Q: What are the two sequences?

A: The target, a FeoA domain protein from Rubripirellula obstinata: MRVVRNSGCRCRASLDHFLREFSMTLDQLTPGQRGRILRIQGVDSVSSRLREMGFVAGEWVEYVCRAPFSGPVKCGLADARIAVRNGEAKRVEVELIA

The starting design, a 94-residue minibinder: QKIIFKENSILYAYLFLYYGGEVDIAFESEDDNEYLFVIKKDEEKLKTLSIEEKIQVLIDFLKERGIKVDKNNYEVGIEYYDGQPVSWAIKIKQ

Structure prediction before any mutation:
Amino acid sequence: MRVVRNSGCRCRASLDHFLREFSMTLDQLTPGQRGRILRIQGVDSVSSRLREMGFVAGEWVEYVCRAPFSGPVKCGLADARIAVRNGEAKRVEVELIA
Amino acid sequence: QKIIFKENSILYAYLFLYYGGEVDIAFESEDDNEYLFVIKKDEEKLKTLSIEEKIQVLIDFLKERGIKVDKNNYEVGIEYYDGQPVSWAIKIKQ
């Protein structure tokens, strides 16, 4: 997981460190939490499809719920509700907002 | 529409409830690594169904698509949040 800095406000060491430690993947959120997408891991057909669905850096995403049997994650992305496979959700790096 | 799968695959069908009234049914196969079917059903009545009735919706969804479902070949899963069920699933071993 790559750590991402907050570009708007910086304390040199401690703020960057805290922001890096709060970086997560979409599958690690819980219902109602929102994250700002930092990046999509990988350069394959899966990552391309995620970007085509709207998972791009700077966009925010809301975690809605998960299916049983380690199934897909339902999330809100822009104006849509989208289901992504658990393995795909692990590729979406987010900065937790709320 | 019929869905063609490898014999003896493990299949999943999921039903999700969204806040705001929308209901989705999704489908995936463990052996087909590239797809997740999402079929929206905008039926308010699905929200009020019992757990058993919701599972029957998933069973009917699978049967309509040519999947054999009987009481000896599926397992039920339910995901809860804050004490309330939020998604339902059937896991089928063919």

Q: Where do they meet?

A: Mainly on the target's strands. Binder Y14 and F16 lie against target A67, with P72 and K74 alongside. Binder Y12, A89 and K91 meet target loop residue F69, and Y81 meets target P31. Binder D24 and E28 form salt bridges with target K74 and R85. All structures and binding effects here are computed predictions, not measurements.

Q: Each trial modifies the reference, the best design so far. What comes of N33->F and L36->M in binder strand 3?

A: The modelled interface improves, and this becomes the reference. N33 only grazes target R85, whereas F33 lies against both R85 and P72, plausibly covering their nonpolar surfaces. M36 gives up the leucine's contacts with target P72 and A83, which binder Y35 takes over.

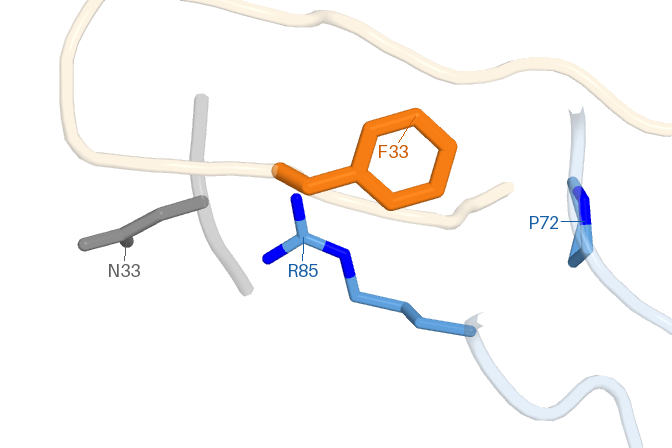
N33->F near target P72 and R85, with the old binder overlaid on the new pose, the old side chain gray, the new orange and target residues blue. Only one of the repeated predictions is pictured each time, with dashes for its possible hydrogen bonds; some don't hold up in repeat predictions, and the text doesn't count them.

Q: What about Y18->L, D24->W and Y81->R?

A: The variant is a much poorer predicted binder, and its pose shifts. Loop residue 18 stops covering target V64 and C65. In strand 2, W24 trades the salt bridge to target K74 for contact with P72 and A83. In strand 4, R81 keeps target P31 and hydrogen-bonds to V64's backbone, but loses T30.

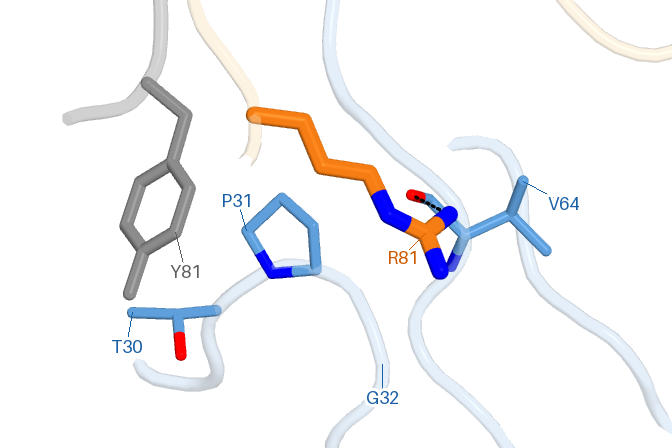
Y81->R near target T30, P31, G32 and V64.

Q: And G77->I, E79->L and Y81->L, all in strand 4?

A: Binding becomes far less likely, by the model, and no reliable pose emerges. In the reference, E79 lies against target R66 and P68, and Y81 against T30 and P31. Losing these, or crowding the glycine's place, could be responsible.

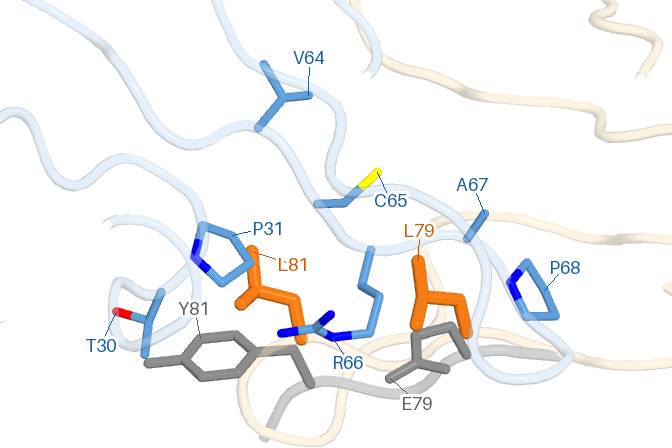
E79->L and Y81->L overlaid on the reference pose, near target T30, P31 and V64 through P68.

Q: How do Y18->D, V38->T and A89->S fare?

A: The modelled interaction gets weaker. The short, charged D18 keeps target V64 but loses C65. Loop residue T38 just brushes target K74, and S89 in strand 5 still meets P68 and F69, perhaps with a polarity that suits them less.

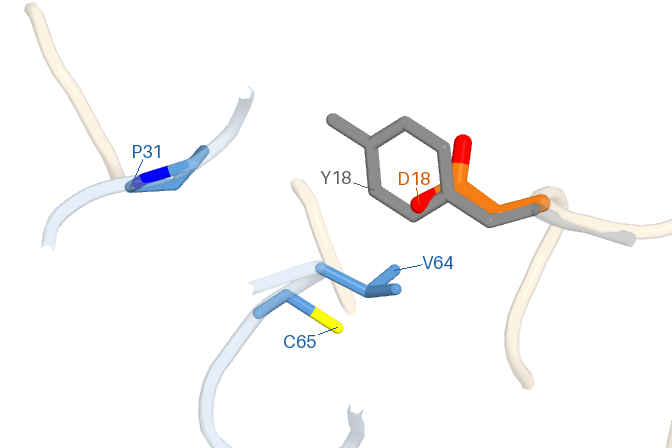
Y18->D near target P31, V64 and C65.

Q: What follows from Y14->F, D24->T and Y81->M?

A: The modelled interface deteriorates sharply. In strand 1, F14 keeps target A67 and P72 but swaps P68 for G71. T24 loses the salt bridge to target K74 with nothing in its place, and M81 reaches P31 but not T30.

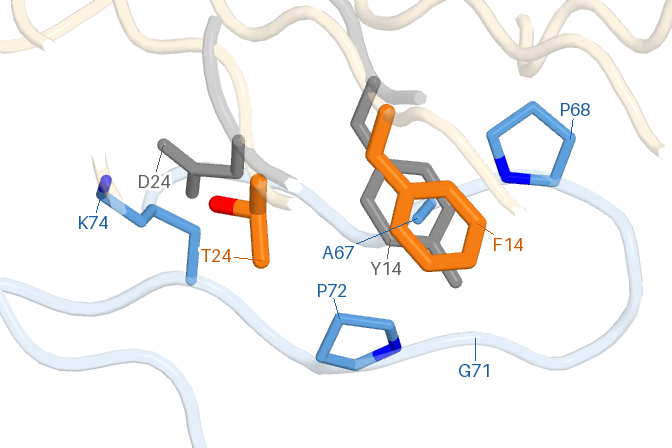
Y14->F and D24->T near target A67, P68, G71, P72 and K74.

Q: What of F33->L, I39->P and I78->V?

A: This is a poorer predicted binder. L33 adds target A83 and V84 to the phenylalanine's contacts, while positions 39 and 78 stay marginal. Binder Y14 and S87 lose target P68, but with gains at R85, the contacts give no clear explanation.

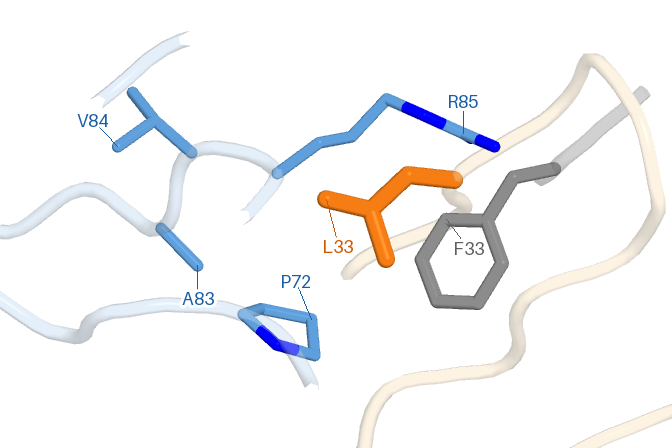
F33->L near target P72, A83, V84 and R85.

Q: And Y12->V, Y35->V and I78->L?

A: The modelled interaction gets much weaker. In strand 1, V12 scarcely reaches target F69, and V35 leaves P72 and A83 altogether, while position 78 stays peripheral. Valine seems too short to stand in for these rings.

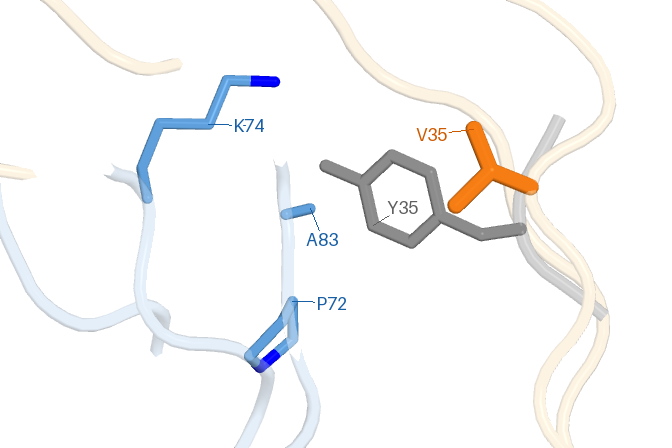
Y35->V near target P72, K74 and A83.

Q: What do Y14->W and S87->L do?

A: They make the design far less likely to bind, by the model. In strand 5, leucine cannot make the serine's side-chain hydrogen bond to the backbone of target R66. W14 swaps target P68 for C65, the pose moves, and binder F16 loses A67 and K74. The added bulk may not fit.

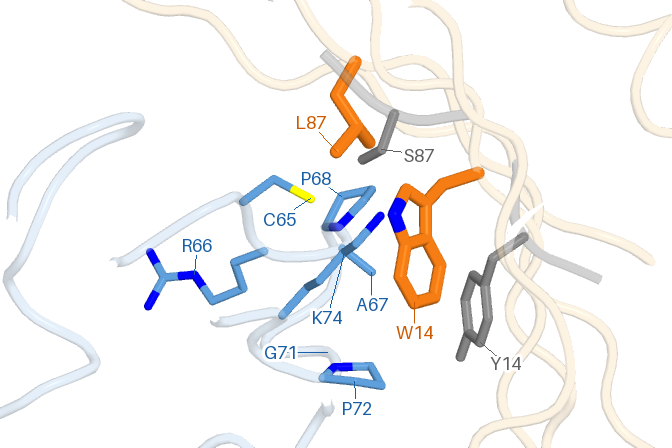
Y14->W and S87->L near target C65 through P68, G71, P72 and K74.

Q: How about F16->E and V76->N?

A: The result is a much poorer predicted binder. In strand 1, E16 forms a salt bridge with target K74 but loses A67, while position 76 still only skims F69. Burying a charge near target V64 and C65 may cost more than the bridge returns.

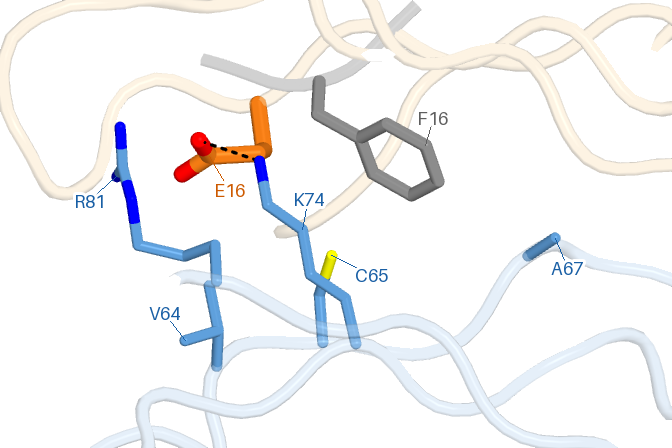
F16->E near target V64, C65, A67, K74 and R81.

Q: What happens with E22->P, D24->L and D32->Y?

A: The modelled interaction gets stronger, and all three enter the reference. Salt bridges from E22 to target K74 and R81, and from D24 to K74, disappear. Instead, loop residue P22 makes a backbone hydrogen bond to K74 and rests against R81, while L24 lies along K74. Y32 only brushes target R85. The long stems of lysine and arginine may suit nonpolar partners.

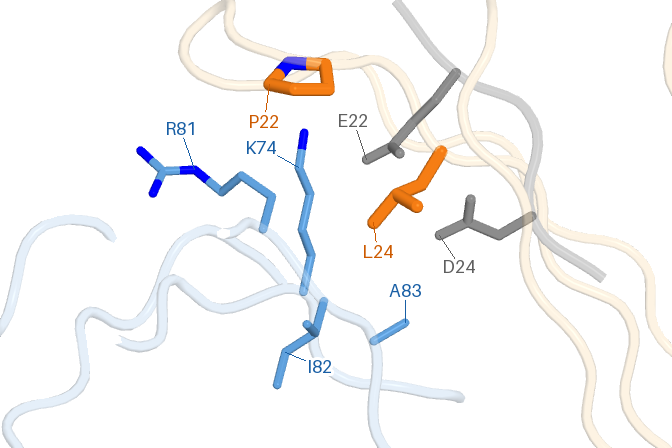
E22->P and D24->L near target K74, R81, I82 and A83, with the old binder overlaid on the new pose.

Q: And E28->S with V86->T?

A: The modelled interface deteriorates. In strand 2, S28 keeps a hydrogen bond to target R85 but loses the salt bridge and the contact with P72. T86 in strand 5 still meets target C65, though with a more polar side chain.

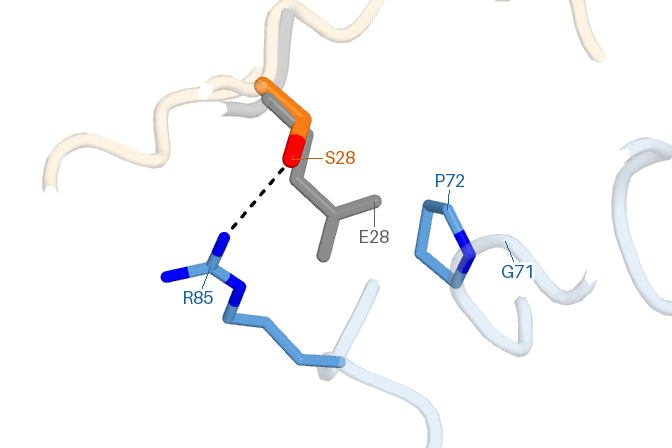
E28->S near target G71, P72 and R85.

Q: What comes of I78->L, Y81->G and A89->V?

A: By the model, binding is much less likely, and there is no dependable pose. Glycine removes the ring that covers target P31, and valine may crowd the alanine's place against P68 and F69. Neither can be singled out.

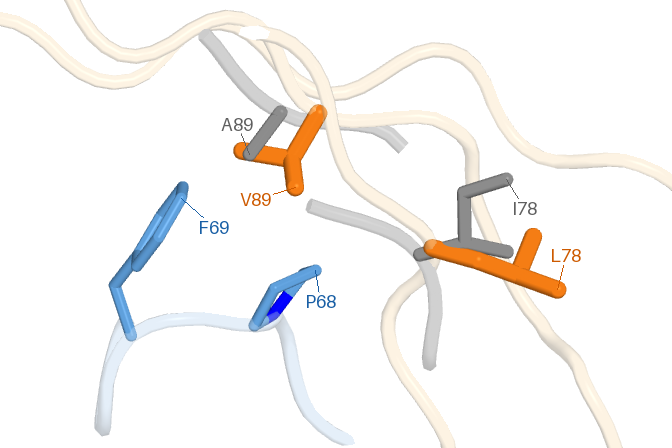
A89->V and I78->L overlaid on the reference pose, near target P68 and F69.

Q: How do Y14->W, F33->M and Y35->F fare?

A: The modelled interaction weakens greatly. W14 keeps the tyrosine's contacts and adds a hydrogen bond to target P68's backbone. M33 loses target A83, and F35 keeps I82 and A83. These modest changes hardly explain so large a drop.

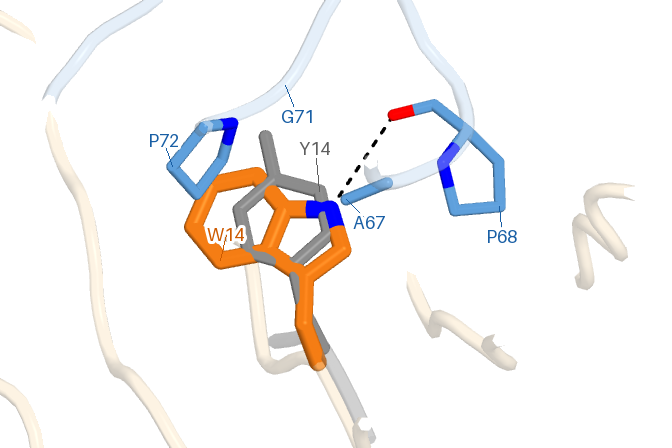
Y14->W near target A67, P68, G71 and P72.

Q: What about F33->I and Y35->M?

A: They give a poorer predicted binder. I33 loses target A83 and V84, and M35 loses I82. Flat rings probably cover this strand better.

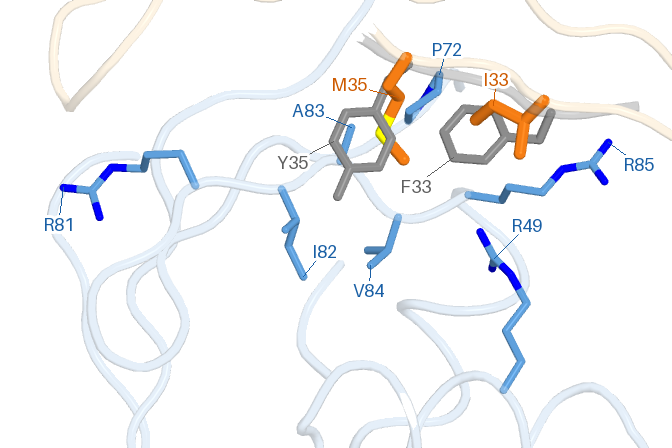
F33->I and Y35->M near target R49, P72 and R81 through R85.

Q: And F16->L, G20->D and E75->K?

A: The design is more likely to bind, by the model, and becomes the reference. L16 keeps target C65, A67 and K74, drops R66 and P72, and adds a backbone hydrogen bond to K74. In a loop, G20 only grazes K74, whereas D20 makes a backbone hydrogen bond to it and a salt bridge with target R81, perhaps offsetting the like charge of target E62 nearby. In strand 4, K75 largely withdraws from target F69.

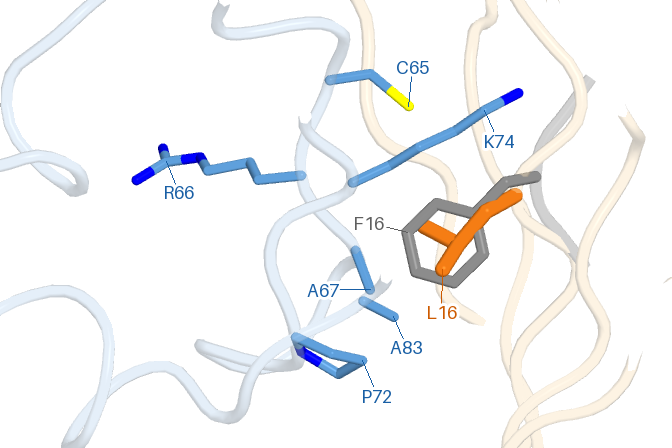
F16->L near target C65, R66, A67, P72, K74 and A83.

Q: What do Y14->A and E28->Q do?

A: The modelled interface deteriorates. A14 loses target G71 and P72 and hardly reaches A67. Neutral Q28 meets target P72 but gives up R85 and its salt bridge. Either loss could matter.

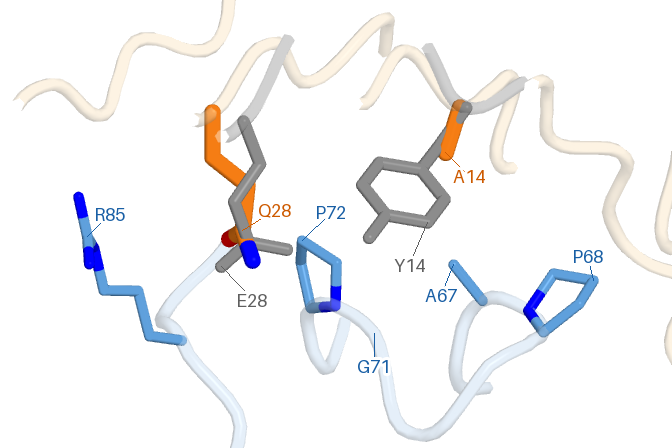
E28->Q and Y14->A near target A67, P68, G71, P72 and R85.

Q: What of L16->F, D20->G and F33->N?

A: Restoring these starting residues makes a far poorer predicted binder. F16 regains target R66 and P72 but loses the backbone hydrogen bond to K74. G20 releases target K74 and R81, and N33 leaves P72, A83 and V84, only grazing R85.

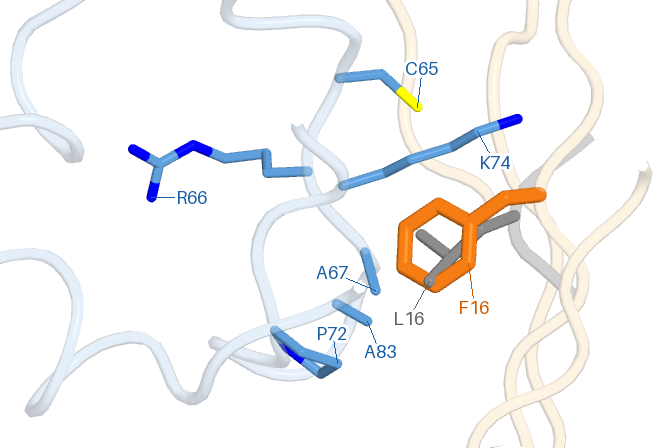
L16->F near target C65, R66, A67, P72, K74 and A83.

Q: Which design is best overall?

A: The one carrying F16->L, G20->D, E22->P, D24->L, D32->Y, N33->F, L36->M and E75->K. It is a far better predicted binder than the start, with a confidently modelled interface.

Its sequence: QKIIFKENSILYAYLLLYYDGPVLIAFESEDYFEYMFVIKKDEEKLKTLSIEEKIQVLIDFLKERGIKVDKNNYKVGIEYYDGQPVSWAIKIKQ

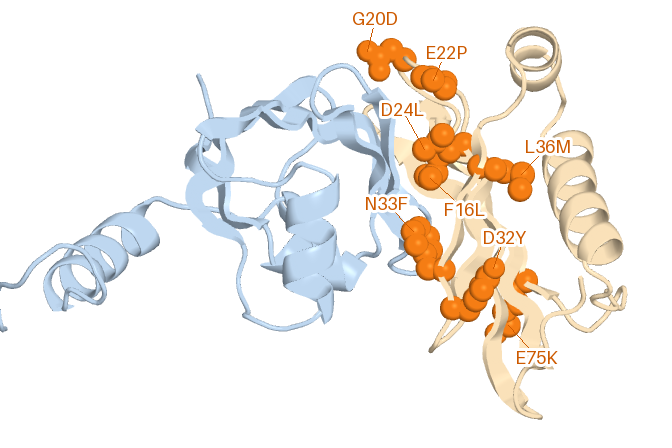
The final complex, target pale blue and binder pale orange, with side chains that differ from the start as orange spheres.

Q: What does this target want from a binder?

A: Replacements come in groups, so single positions are judged by inference. The predictions favor aromatic cover: binder Y12 on target F69, Y14 on A67, G71 and P72, F33 and Y35 along the I82 to R85 stretch, and Y81 on P31. Around target K74 they favor nonpolar L16, P22 and L24, supported by backbone hydrogen bonds. They favor acids at binder 20 and 28, facing target R81 and R85, and small residues at 87 and 89, beside the target's R66 to F69 stretch.

They disfavor shrinking those rings, tryptophan at 14 or 24, a charge at 16, and extra bulk at 87 or 89. An added salt bridge or a wider set of contacts does not by itself make a better predicted binder.